Reading the interface of a nanobody and a blue copper domain

Target, a blue (type 1) copper domain protein from Halomicrobium: MLGTGVLGGCLSDSRDRTIAVGPGHRTVFEPEAVTVPSGATITWVLKSDNHNVVPATVPAGSDWEGTPGRPSITYGSGYSYETTFTISGTYDYFCQPHVDAGMTGSVVVE

Starting binder, a nanobody: QVQLVESGGGSVQAGGSLRLSCAASGSVTRSMIMAWFRQAPGKGREGVAVIFANPHYADAVKGRFTISQDNAKNTLYLQMNSLKPEDTAMYYCAAKEPGIVLRDWSNVDEYDYWGQGTQVTVSS

This is the structural model for those sequences.
């Protein structure tokens, strides 16, 4: 920590979070739930094939749509999707191919 | 097609508790969003609680009501504690098909399936 090159104003905002999608071929978002301040950017990184991010419930006023295209459209390992959340509240989402296996997640925006 | 059947309603004195159940059958999936609504006499149908991964509640019931579900039994629950006369209403179970995001969980028009309701009466 002391004397390192990692200081406030570095290359990334410390409030941003990364979510692994299907790591180790497990049907999970990891971490399953995150809490971030308003204005934080969340990045989903696919670690295996046949996943997407589909919103289930979102706060009033949010226009978040998840990964591009219809919920039947899926993506493969290495795909990255990000969005910045501004409206406070809880955003619940799922992976459509794996929702019956319990592949769901949440972002709480304070 | 999904069928929803509520049960567990009844009469109780203020301060009492009731637990409502909603049995879902037919083409039920884990991706469906489930909710409780209520309608008092002469009033519109209003949202009480909704659940998918996380629960959300109307302000009037926060801290007193708990929504939960048992996916193995396709059953939605509403635990109602510290009941008040103003909780008197017909309580309805509702479900929404997956794939279209729910942006206003308390809007009756967002839901595809409805039960016939179970009456809750809270006397002072």

The site spans target strands carrying Pro55 to Thr57, Thr90 to Phe94 and Thr104 to Ser106, loop residues from Val58 to Asp63, and a helical turn at Val99 to Ala101. The nanobody meets it with three loops, CDR1, CDR2 and CDR3. Numbering runs sequentially along each chain, not by an antibody scheme.

All structures and binding effects here are computed, not measured in a laboratory. Each candidate changes the binder and is compared with the current lead, initially the starting design.

1. In CDR3, Arg103 rests against target Val58 and Asp63 and hydrogen-bonds to the backbone of Ser62 and Trp64. Is the Arg103 to Asp variant predicted to bind more strongly? Prediction: No, much more weakly. No reliable bound arrangement emerges. Short, acidic aspartate probably cannot replace arginine's reach or its hydrogen bonds to this loop.

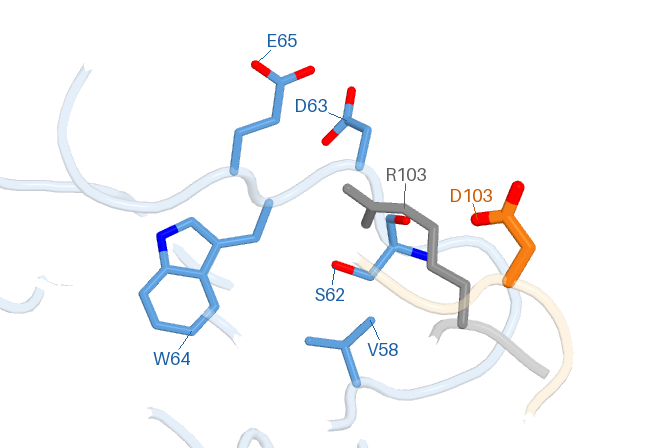
Arg103 to Asp beside target Val58, Ser62, Asp63 and Trp64, with the old side chain gray, the new one orange and target residues blue. These views use one predicted model apiece and draw its polar contacts as dashes; only those that persist from model to model count as bonds in the text.

2. Leu102 in CDR3 lies against target Thr57 and forms backbone-to-backbone hydrogen bonds with Ala56 and Val58. Is the Leu102 to Ile variant a stronger binder in the model? Prediction: No, it is weaker. Those contacts persist, so they do not explain the decline. Elsewhere, binder Arg30 loses a hydrogen bond to target Asp100, though some new packing appears.

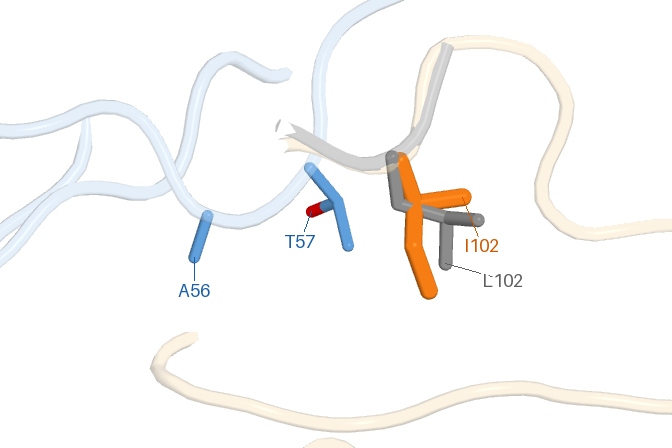
Leu102 to Ile, with target Ala56 and Thr57.

3. Phe52 in CDR2 sits against target Ala56, Phe94 and Thr104. Does Phe52 to Ser weaken or strengthen the modelled grip? Prediction: It weakens it greatly. The binder finds no dependable placement, probably because small, polar serine leaves this largely nonpolar patch uncovered.

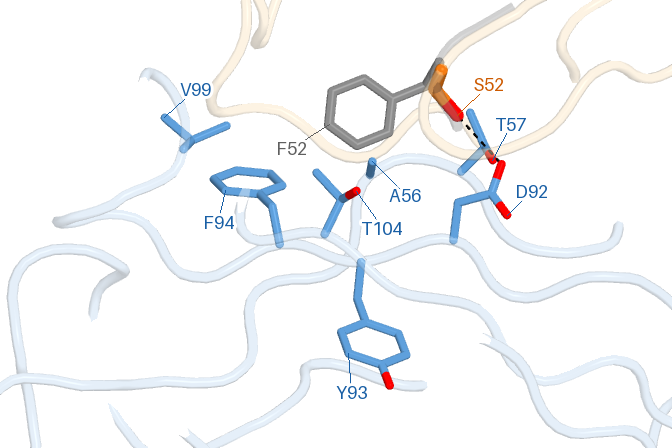
Phe52 to Ser among target Ala56, Phe94 and Thr104.

4. What consequence does Phe52 to Tyr, at that same patch, have for computed binding? Prediction: Binding becomes much weaker. Again the complex is uncertain. Tyrosine only adds a hydroxyl, which suggests that the patch needs a close fit as well as a greasy ring.

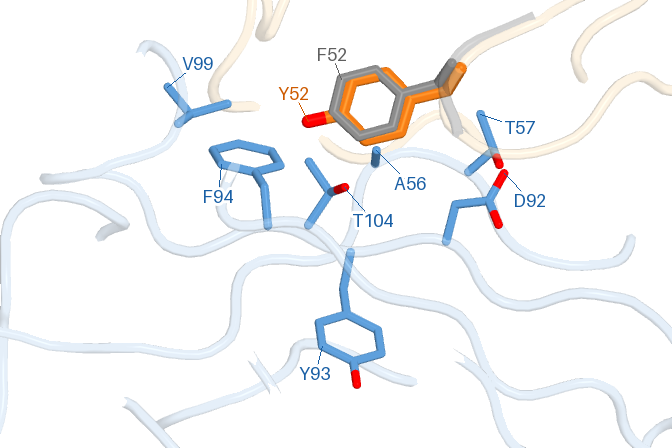
Phe52 to Tyr among target Ala56, Phe94 and Thr104.

5. Asn54 in CDR2 touches target Thr90 and Asp92, hydrogen-bonding to Asp92 through its backbone and to Asp92 and Ser106 through its side chain. How would Asn54 to Tyr change predicted engagement? Prediction: It weakens engagement. Tyrosine keeps the backbone bond and leans on target Glu32, Ala33 and Ser106, but that packing apparently cannot repay the lost side-chain bonds.

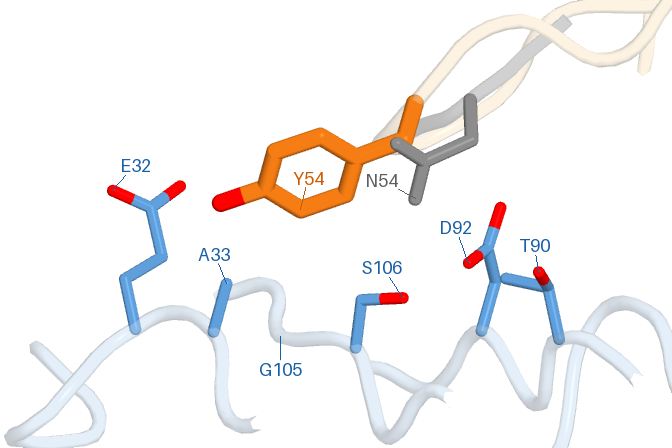
Asn54 to Tyr near target Glu32, Ala33, Asp92 and Ser106.

6. Pro98 in CDR3 has no lasting contact with the target. Does the Pro98 to Val variant gain or lose predicted affinity? Prediction: It gains affinity and becomes the current lead. Valine reaches target Phe94, plausibly extending the nonpolar cover that binder Phe52 provides. The gain comes despite the loss of binder Arg30's backbone bond to target Asp100 and Asn54's packing on target Asp92.

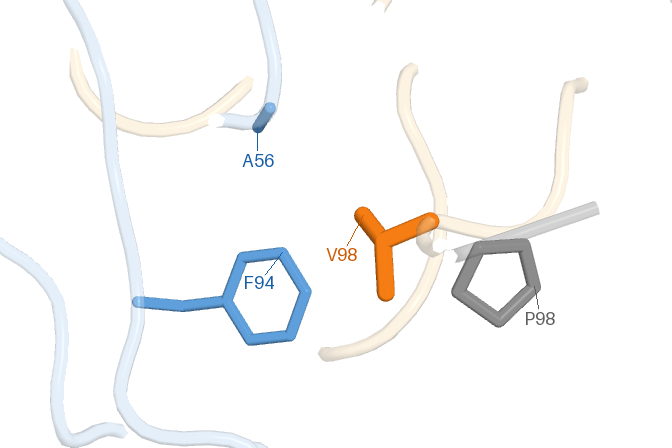
Pro98 to Val, with target Ala56 and Phe94.

7. Binder Arg103 now contacts target Val58 and Asp63 and bonds to the Ser62 backbone. Is the Arg103 to Ile variant expected to bind more strongly? Prediction: No, far more weakly. Isoleucine merely grazes target Val58 and Ala60. A nonpolar side chain seems no substitute for arginine's length and hydrogen-bond donors.

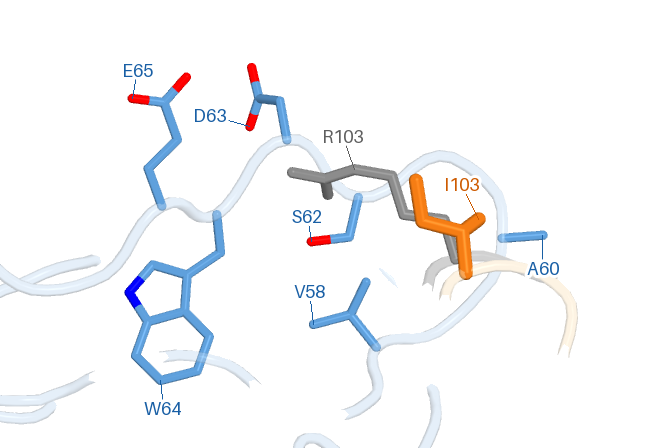
Arg103 to Ile beside target Val58, Ala60, Ser62 and Asp63.

8. In CDR3, Gly99 brushes target Val54, Pro55, Pro71 and Phe94, while Leu102 pairs with Ala56 and Val58 and touches Thr57. Do Gly99 to Glu and Leu102 to Ala together make a stronger modelled binder? Prediction: No, a much weaker one. Glutamate finds no stable partner, alanine retains leucine's contacts, and binder Val98 gains target Ala56. An unpartnered charge or lost nonpolar bulk could be responsible, but the two changes cannot be separated.

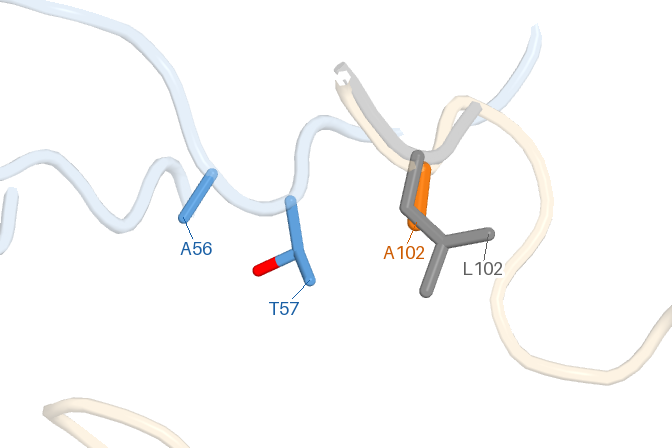
Leu102 to Ala, one of the two changes, with target Ala56 and Thr57.

9. Binder Val98 rests on target Phe94. Does Val98 to Trp loosen or tighten the computed grip? Prediction: It loosens it sharply. Tryptophan touches more of the target, adding Pro71 and Gln96, but its bulk may disturb how the loop sits. More contact need not mean a better fit.

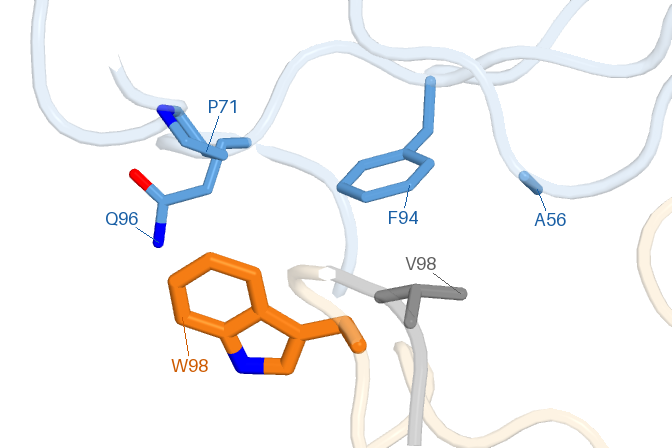
Val98 to Trp near target Pro71, Phe94 and Gln96.

10. Binder Asn54 now touches target Thr90, with a backbone bond to Asp92 and a side-chain bond to Ser106. What does Asn54 to Ser do to predicted binding? Prediction: Binding becomes stronger, and this candidate takes over as the current lead. Serine bonds to target Asp92 through both backbone and side chain, so a short hydroxyl appears well matched to the carboxylate. Binder Arg103 meanwhile stops packing against target Asp63.

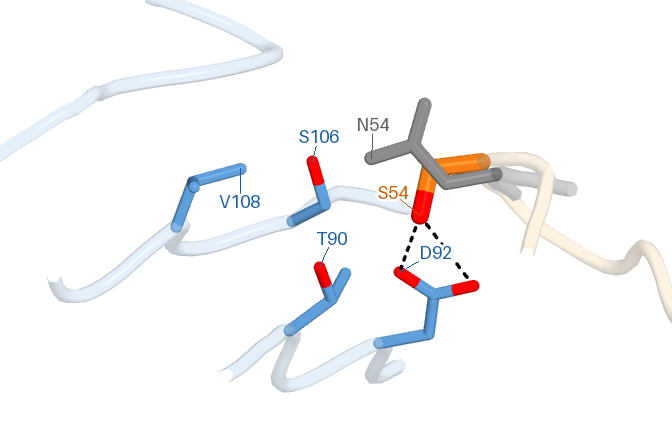
Asn54 to Ser near target Thr90, Asp92 and Ser106.

11. Binder Phe52 covers target Ala56, Phe94 and Thr104, and Ser54 holds target Asp92. How would Phe52 to Val with Ser54 to His alter modelled engagement? Prediction: They weaken it greatly. The model cannot settle on a bound position. Earlier results make losing the phenylalanine a likely cause, although histidine may contribute.

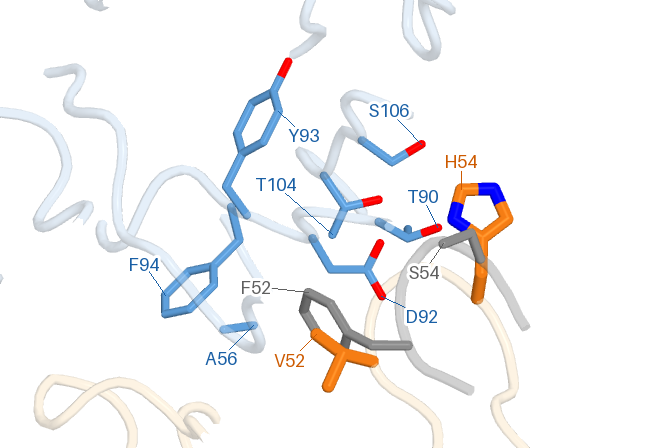
Phe52 to Val and Ser54 to His, with target Ala56, Asp92, Phe94 and Thr104.

12. Ser31 in CDR1 lies against target Val99. Does the Ser31 to Val variant gain or lose expected affinity? Prediction: It loses affinity. Valine touches the same residue, and although the pairing looks chemically favorable, the contacts offer no explanation for the loss.

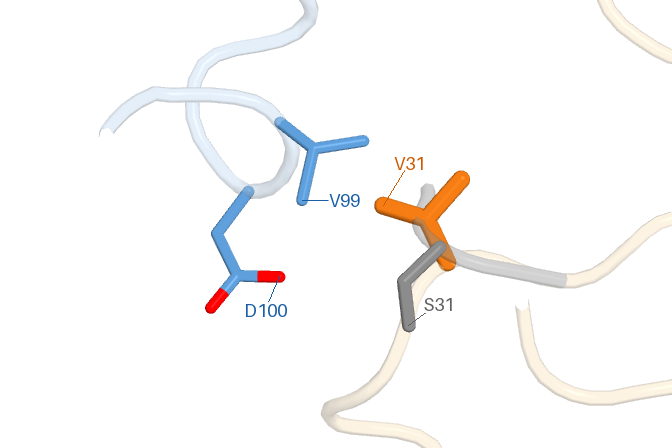
Ser31 to Val beside target Val99 and Asp100.

13. Arg30 in CDR1 now only skims target Val99 to Gly102. Is the Arg30 to Tyr variant predicted to bind more strongly? Prediction: No, it appears comparable, and the current lead stays. Tyrosine settles against target Ala101 and Gly102, while binder Phe52 gains target Asp92 and Ser54 bonds to target Ser106. These additions seem to matter little.

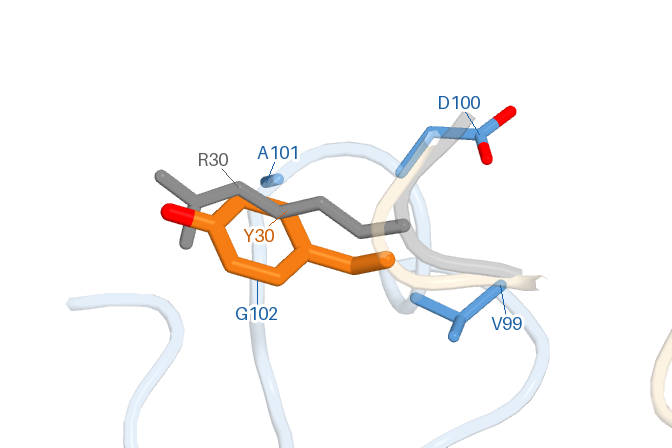
Arg30 to Tyr alongside target Val99 to Gly102.

14. In CDR3, Val101 contacts target Pro55, Thr57 and Val58, and Arg103 touches Val58 and bonds to the Ser62 backbone. Do Val101 to Pro and Arg103 to Glu yield a stronger computed binder? Prediction: No, a weaker one. Proline keeps target Pro55 and Val58 but not Thr57, glutamate touches only Ala60, and binder Ile33 leaves target Ala56. Losing arginine's bond fits the earlier pattern, but neither change is isolated.

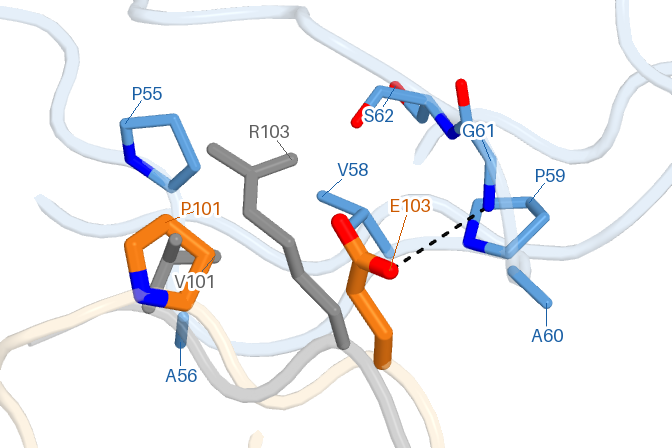
Val101 to Pro and Arg103 to Glu, with target Pro55, Val58, Ala60 and Ser62.

15. In CDR1, Arg30 skims target Val99 to Gly102, and Ile33 rests on Ala56 and Thr57. Do Arg30 to Tyr and Ile33 to Pro weaken or strengthen the predicted grip? Prediction: They weaken it substantially. Tyrosine meets target Asp100 and proline keeps only Thr57, while binder Arg103 gains a bond to the target's Trp64 backbone. Since tyrosine alone is neutral, proline is the likely cause, perhaps by uncovering target Ala56 or constraining the binder's backbone.

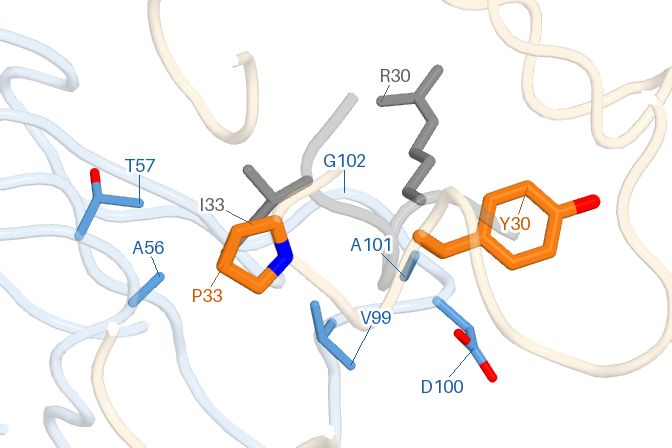
Arg30 to Tyr and Ile33 to Pro, with target Ala56, Thr57 and Asp100.

16. Binder Gly99 now just grazes target Phe94. What follows for modelled binding from Gly99 to Phe? Prediction: Binding becomes weaker. The ring makes no persistent contact. As with glutamate here, a side chain finds nothing to hold, and the loop may depend on glycine's small size or flexibility.

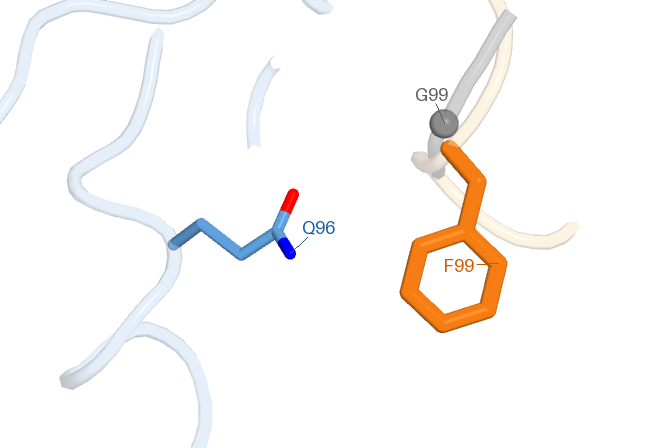
Gly99 to Phe, with target Gln96.

17. Binder Arg30 still lies lightly along target Val99 to Gly102. How would Arg30 to Ser change expected engagement? Prediction: It leaves engagement about the same, and the current lead is kept. Serine brushes target Val99, Asp100 and Gly102. With such different side chains tolerated, this position probably contributes little.

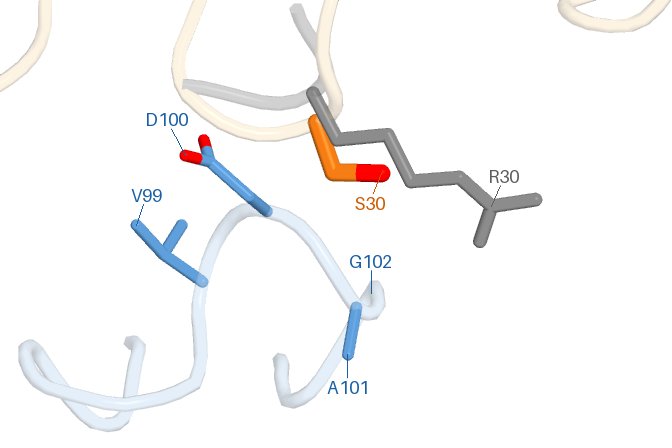
Arg30 to Ser alongside target Val99 to Gly102.

18. Binder Ser54 bonds to target Asp92 through backbone and side chain. Does the Ser54 to Tyr variant gain or lose computed affinity? Prediction: It loses affinity. Tyrosine keeps the backbone bond and lies against target Thr90, Ser106 and Val108. Once again, ring packing seems a poor trade for a short polar contact.

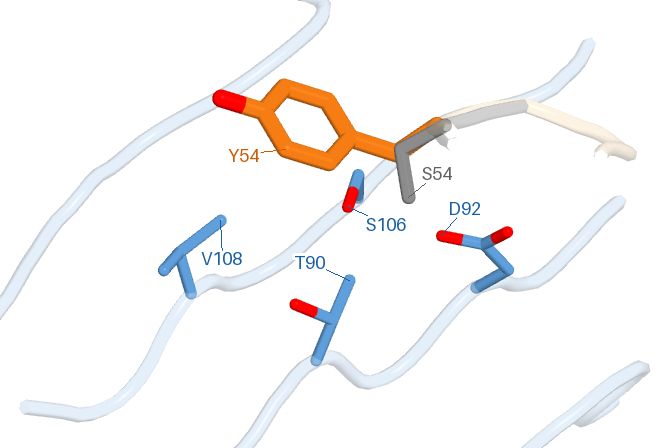
Ser54 to Tyr near target Thr90, Asp92, Ser106 and Val108.

19. Neither Val28 in CDR1 nor His56 in CDR2 holds a consistent target contact in the current lead. Are Val28 to Ser and His56 to Gln together predicted to strengthen binding? Prediction: Yes, and this candidate becomes the current lead. Serine grazes target Asp100 and glutamine rests on Thr90. Binder Phe52 gains target Asp92, and Ser54's side-chain bond moves from target Asp92 to Ser106. CDR2 may sit better on the strands, but neither change can be credited alone.

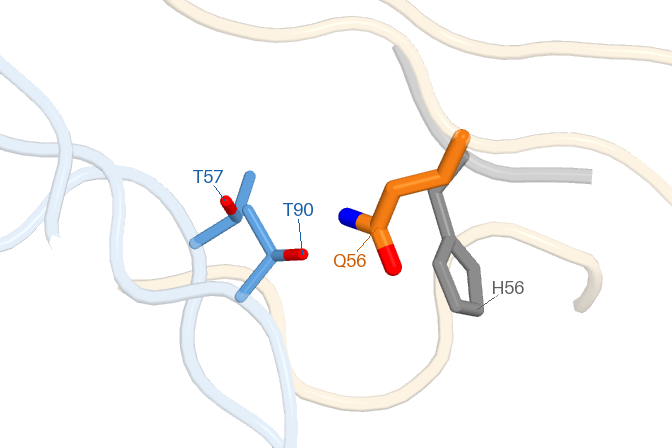
His56 to Gln, one of the two changes, with target Thr57 and Thr90.

The best design overall carries Val28 to Ser, Asn54 to Ser, His56 to Gln and Pro98 to Val. It is predicted to bind far better than the start, with a confidently modelled interface.

Final binder: QVQLVESGGGSVQAGGSLRLSCAASGSSTRSMIMAWFRQAPGKGREGVAVIFASPQYADAVKGRFTISQDNAKNTLYLQMNSLKPEDTAMYYCAAKEVGIVLRDWSNVDEYDYWGQGTQVTVSS

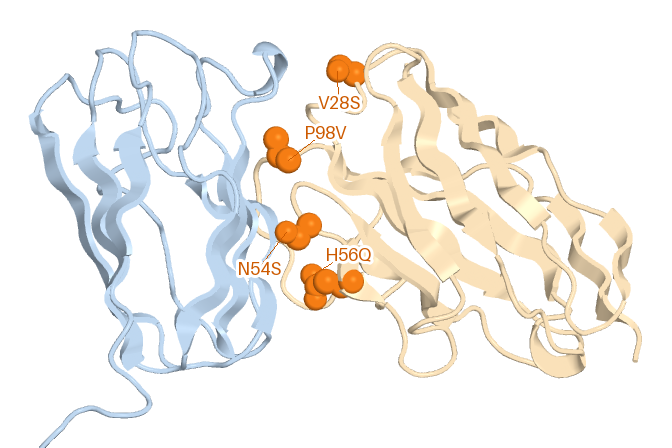
The whole final complex, with the target pale blue, the binder pale orange and side chains that differ from the start as orange spheres.

The predictions favor a closely fitted nonpolar center: binder Phe52 over target Ala56, Phe94 and Thr104, a compact Val98 on target Phe94, and Ile33 against target Ala56 and Thr57. In CDR3 they favor keeping Gly99, Leu102 with its backbone paired to target Ala56 and Val58, and Arg103 reaching the target's Ser62 backbone. Binder position 54 does best with a small hydrogen-bonding side chain near target Asp92 and Ser106, and position 31 prefers serine to valine. Ser28 and Gln56 are favored as a pair, while position 30 is permissive. The predictions argue against replacing Phe52 or Arg103, placing proline at 33, or putting large rings at 54, 98 or 99, even where they add contacts.